Substitutions in a minibinder against bovine RhoH

The target is the Rho-related GTP-binding protein RhoH from Bos taurus.

Target sequence: MLSSIKCVLVGDSAVGKTSLLVRFTSETFPEAYKPTVYENTGVDVLMDGIQISLGLWDTAGNDAFRSIRPLSYQQADVVLMCYSVANHNSFLNLKNKWIGEVRSNLPCTPVLVVATQTDQREVGPHRASCVNAIEGKRLAQDVRAKGYLECSALSNRGVQQVFECAVRTAVNQARRRNRRRFFSINEC

Starting binder sequence: MDELVRLLKELFEKYGLEFFDDDQKFKDPEEAAKYAIEAVKKSGSNNQEAKFKIYNLLKAFLEKEQ

All structures, and every gain, loss or tie in binding, are computed rather than measured.

Round 1 changes E to K at position 49, in the binder's third helix, where the glutamate only grazes target N40. The prediction flags a possible no-op for affinity. The lysine grazes N40 too, and so marginal a contact probably leaves its charge little to act on. The starting design remains the incumbent, the best so far and the base for the next substitution.

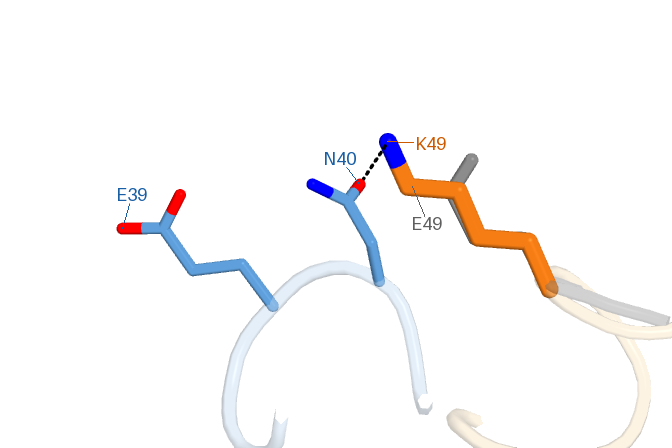
E to K at binder position 49, with the old side chain in gray, the new one in orange and target E39 and N40 in blue. Each close-up shows one of several predicted models, with close polar atoms joined by dashes; the text goes by what most predictions agree on, which may be fewer bonds.

Round 2 changes K to R at position 34, in the second helix, where the lysine rests against target S67. Consider this a substitution that tends to leave predicted binding alone. The arginine keeps the positive charge but only brushes S67, which suggests that close contact here is worth little. K34 stays.

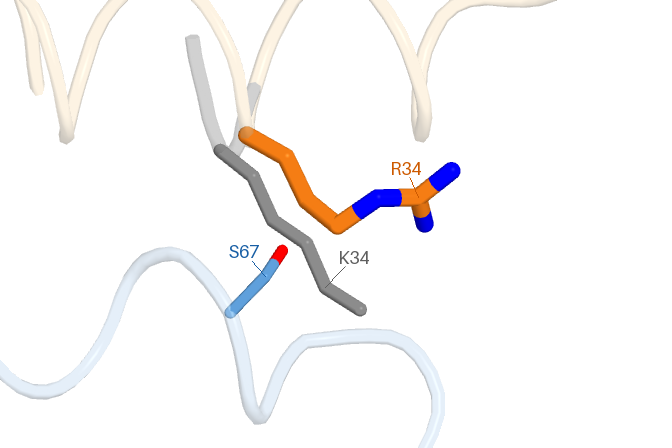
K to R at binder position 34, with target S67.

Round 3 changes A to I at position 33, a second-helix alanine in faint contact with target S67 and I68. Predicted affinity, with the incumbent as reference, is maintained. The isoleucine meets the same residues just as faintly, while binder K51 picks up target W57. The added bulk apparently finds no hollow to fill, and A33 stays.

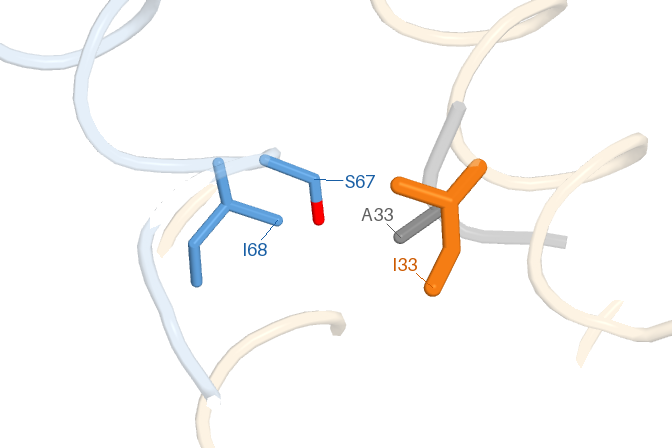
A to I at binder position 33, with target S67 and I68.

Round 4 changes K to E at position 34, returning to the lysine that lies against target S67. The computed flag is a possible no-op for affinity. The glutamate only skims S67. With lysine, arginine and glutamate faring alike, charge seems unimportant here, and the incumbent stands.

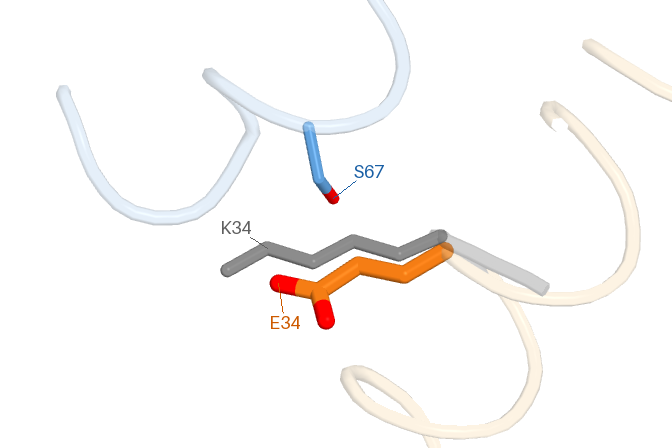
K to E at binder position 34, with target S67.

Round 5 changes K to D at position 59, where the third-helix lysine lies against target A60 and F65. Consider this one likely to worsen binding greatly, according to the prediction. The variant cannot be placed reliably on the target, so its contacts are unknown. The long hydrocarbon stem of lysine can cover nonpolar surface, and a short, charged aspartate is probably a poor stand-in. K59 is retained.

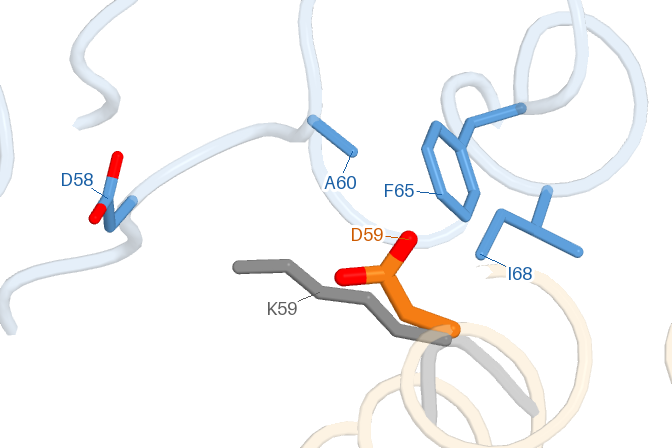
K to D at binder position 59, overlaid on the earlier design's pose, with target D58, A60, F65 and I68.

Round 6 changes F to V at position 52, whose ring extends from the third helix to target W57. Modelled affinity holds at about the incumbent's level. The valine still reaches W57. Elsewhere, binder E30 and I37 gain contact with target S67 and P70 respectively, binder S45 makes a backbone hydrogen bond to target Q75, and binder K59 loses target A60. A smaller nonpolar group seems adequate, though these shifts could mask a cost. F52 stays.

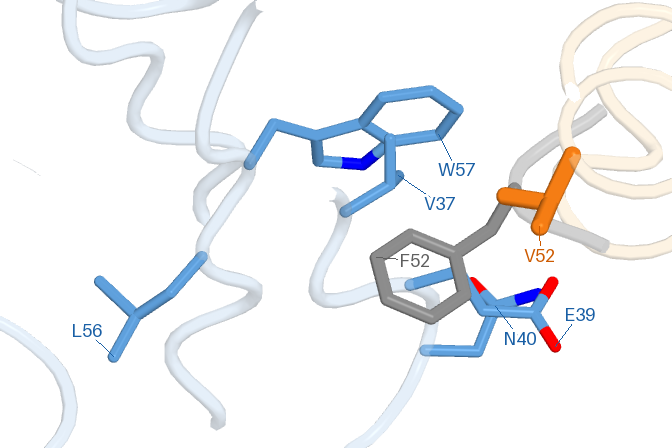
F to V at binder position 52, with target V37, E39, N40, L56 and W57.

Round 7 changes E to Y at position 49, the glutamate at the fringe of target N40. The flag reads as a possible no-op for predicted affinity. The tyrosine just reaches target E39 instead. As in round 6, binder E30 and S45 gain contacts with target S67 and Q75, and binder K59 loses target A60. Position 49 looks too peripheral for even a large ring to matter, and E49 stays.

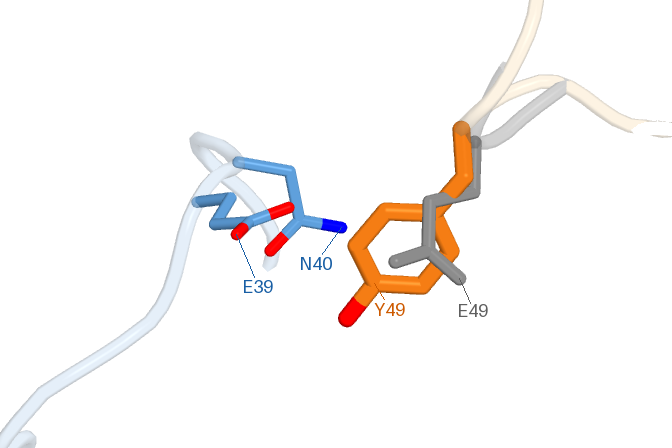
E to Y at binder position 49, with target E39 and N40.

Round 8 changes Y to S at position 55. This third-helix tyrosine sits among target W57, I68, L71 and S72 and hydrogen-bonds to the backbone of target A60. Consider it a substitution that tends to weaken modelled binding severely. No dependable bound arrangement emerges. Serine has a hydroxyl too, but is presumably too short to reach that backbone or fill the space left by the ring. Y55 is retained.

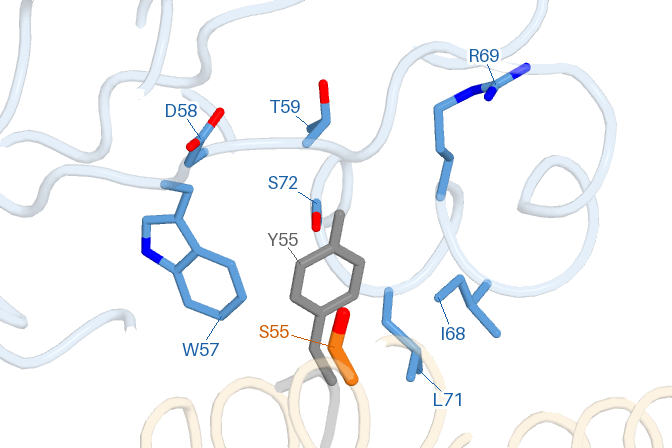
Y to S at binder position 55, with target W57, I68, L71 and S72 among the residues drawn.

Round 9 changes Y to V at position 55, again replacing the ring held between target W57, I68, L71 and S72 and its bond to A60. Predicted affinity decreases relative to the incumbent, and the binder's placement is again uncertain. Valine's nonpolar character may explain why the loss is milder than with serine, but neither residue offers tyrosine's combination of reach, ring and polar tip. The substitution is dropped.

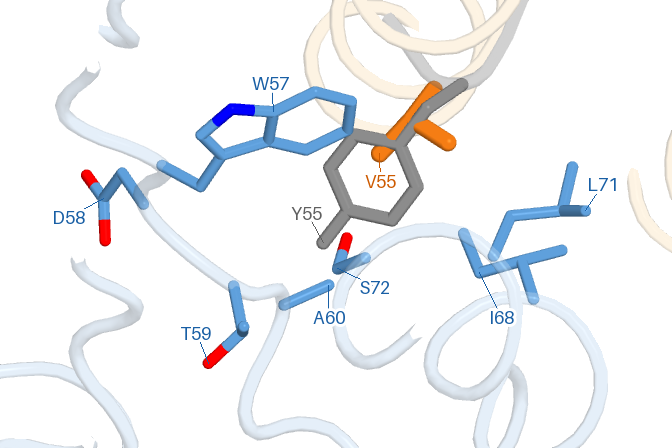
Y to V at binder position 55, with target W57, A60, I68, L71 and S72 among the residues drawn.

Round 10 changes L to I at position 62, late in the third helix, where the leucine contacts target F65 and I68. The prediction flags a possible affinity gain. The isoleucine keeps both and adds target A64. Binder E30, I37 and K51 also settle against target S67, P70 and W57 respectively, although each of those contacts has appeared before without benefit. Branching closer to the backbone may suit the shape of this nonpolar patch. The I62 variant becomes the incumbent.

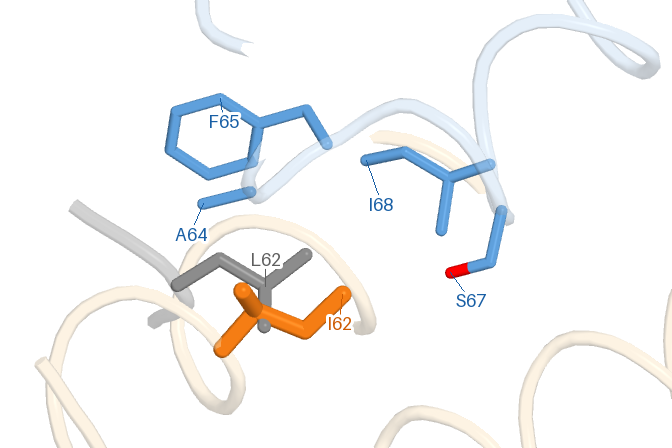
L to I at binder position 62, with target A64, F65, S67 and I68.

Round 11 changes E to H at position 63, where the glutamate leans on target F65. Consider this a change that tends to worsen predicted binding. The histidine also meets F65, so the contacts do not explain the loss. E63 stays.

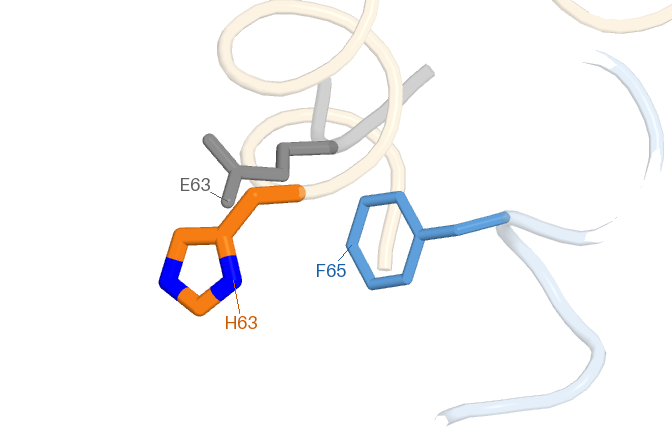
E to H at binder position 63, with target F65.

Round 12 changes K to N at position 59, whose lysine spans target A60, F65 and I68 in the incumbent. Computed affinity falls far below the incumbent's, and no trustworthy placement is found. Asparagine is neutral, so aspartate's negative charge is unlikely to be the whole explanation for round 5. Both replacements shorten the side chain and remove its positive charge, and either loss could matter. K59 is retained.

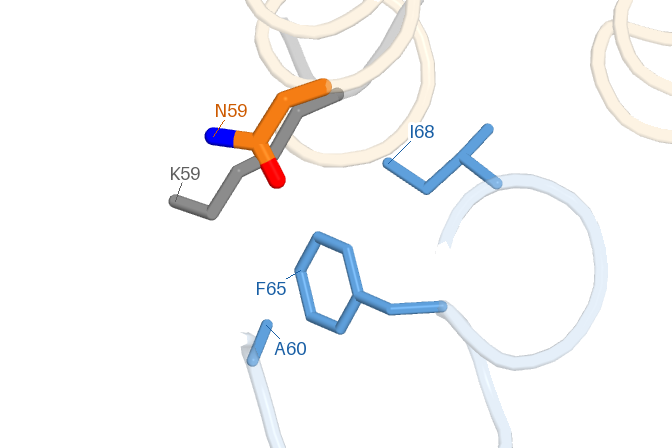
K to N at binder position 59, with target A60, F65 and I68.

Round 13 changes N to T at position 46, in the loop before the third helix, where the asparagine grazes target Q75. The computed flag is a possible affinity gain. The threonine's contact with Q75 is just as light and does not account for the result. An effect on the loop's shape is conceivable but untested. T46 joins I62 in the incumbent.

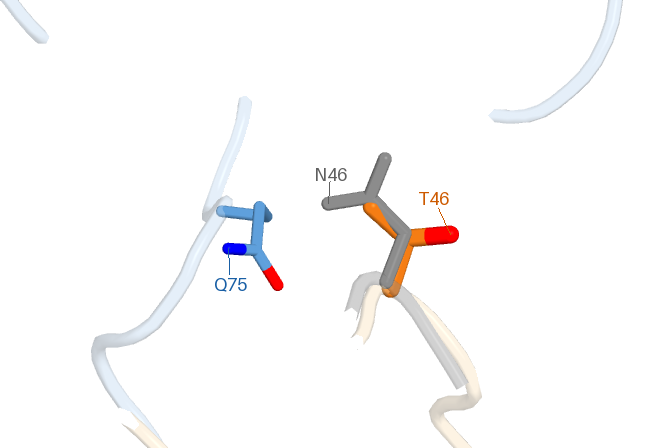
N to T at binder position 46, with target Q75.

Round 14 changes K to V at position 41, a second-helix lysine that lightly touches target Q74. Consider it a substitution expected to worsen binding by a wide margin. The valine still brushes Q74, and binder Q48 gains a hydrogen bond to that residue's backbone, but binder I37 loses target P70 and binder K51 loses target W57. Valine is less at home in a helix than lysine and may disturb how the helices sit on the target. K41 stays.

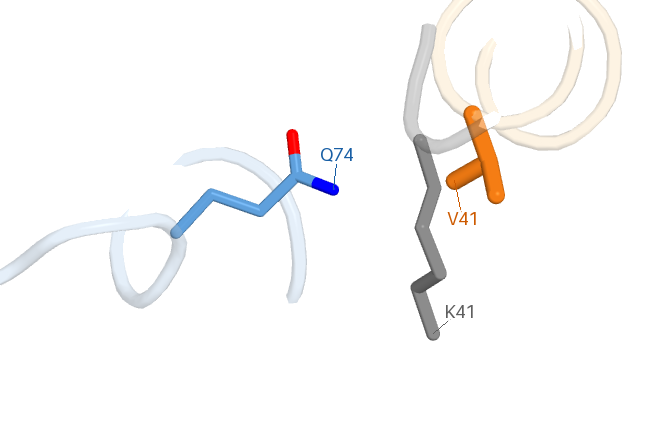
K to V at binder position 41, with target Q74.

Round 15 changes K to I at position 51. This third-helix lysine runs along target W57, L71 and Q74 and hydrogen-bonds to Q74 and Q75. Predicted affinity, with the incumbent as reference, increases. The isoleucine stays against W57, L71 and Q74 without those hydrogen bonds. Binder Q48 gains a bond to the backbone of target Q74, while binder I37 and I54 lose target I68 and L71 respectively. A nonpolar side chain beside tryptophan and leucine plausibly avoids the cost of drawing a charge partly out of water, which hydrogen bonds do not always repay. I51 is carried forward.

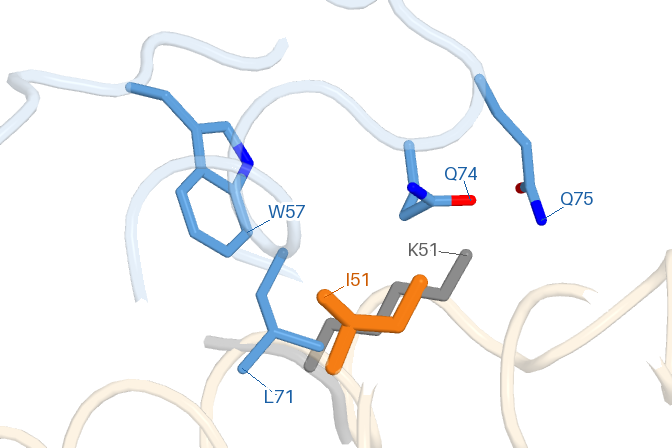
K to I at binder position 51, with target W57, L71, Q74 and Q75.

Round 16 changes P to A at position 29, early in the second helix, where the proline has no lasting contact with the target. The prediction flags a possible affinity loss. The alanine makes no consistent contact either, so the interface offers no explanation. Proline may help set the start of the helix, and P29 is retained.

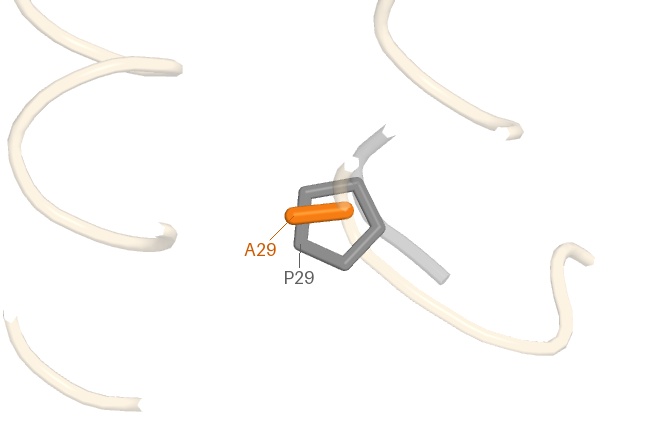
P to A at binder position 29, with no target residue near enough to draw.

Round 17 changes E to A at position 63, revisiting the glutamate beside target F65. Consider this one a change that tends to leave modelled binding where it is. The alanine still contacts F65, while binder I62 loses target A64. The carboxylate appears dispensable, so the loss in round 11 may reflect something particular to histidine, such as its rigid ring. E63 stays.

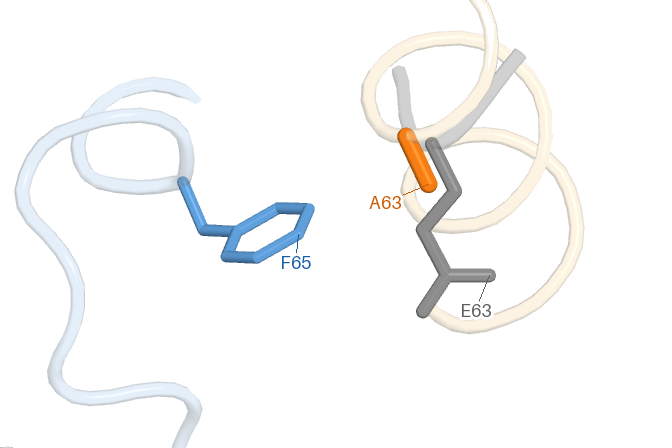
E to A at binder position 63, with target F65.

The best design overall is the incumbent from round 15, which carries N to T at position 46, K to I at position 51 and L to I at position 62. It is predicted to bind far better than the starting design, and its interface is modelled with confidence.

Final binder sequence: MDELVRLLKELFEKYGLEFFDDDQKFKDPEEAAKYAIEAVKKSGSTNQEAIFKIYNLLKAFIEKEQ

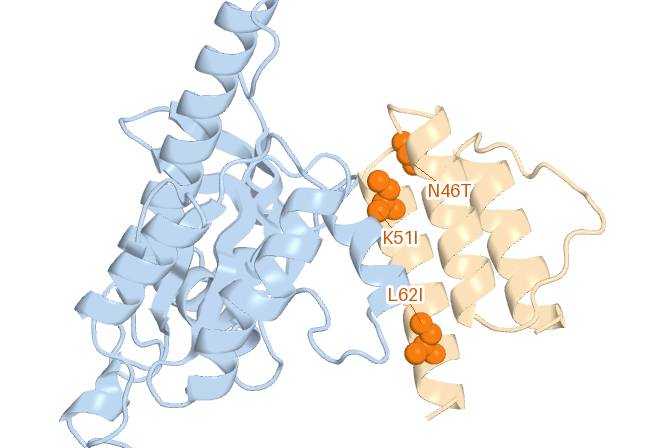
The whole final complex, with the target in pale blue, the binder in pale orange and the side chains that differ from the start as orange spheres.

The predictions favor a binder whose third helix covers the nonpolar surface formed by target W57, F65, I68 and L71. They favor tyrosine at binder position 55, with its ring against target W57, I68 and L71 and a hydrogen bond to the A60 backbone, and a long lysine at 59 across target F65 and I68. Isoleucine is preferred over lysine at 51, beside target W57 and L71, and over leucine at 62, beside target A64, F65 and I68. At 52, either phenylalanine or valine serves against target W57. Binder Q48 supplies hydrogen bonds to target K6, Q74 and Q75, and binder I37, V40 and L58 add packing, though none of these is tested by substitution.

Around that core, the predictions favor threonine at binder position 46, lysine at 41 and proline at 29, for reasons their direct contacts do not settle. They are indifferent to the substitutions tried at 33, 34 and 49, and to alanine at 63. The changes to avoid for predicted binding are short side chains at 55 or 59 and valine at 41, along with histidine at 63 and alanine at 29.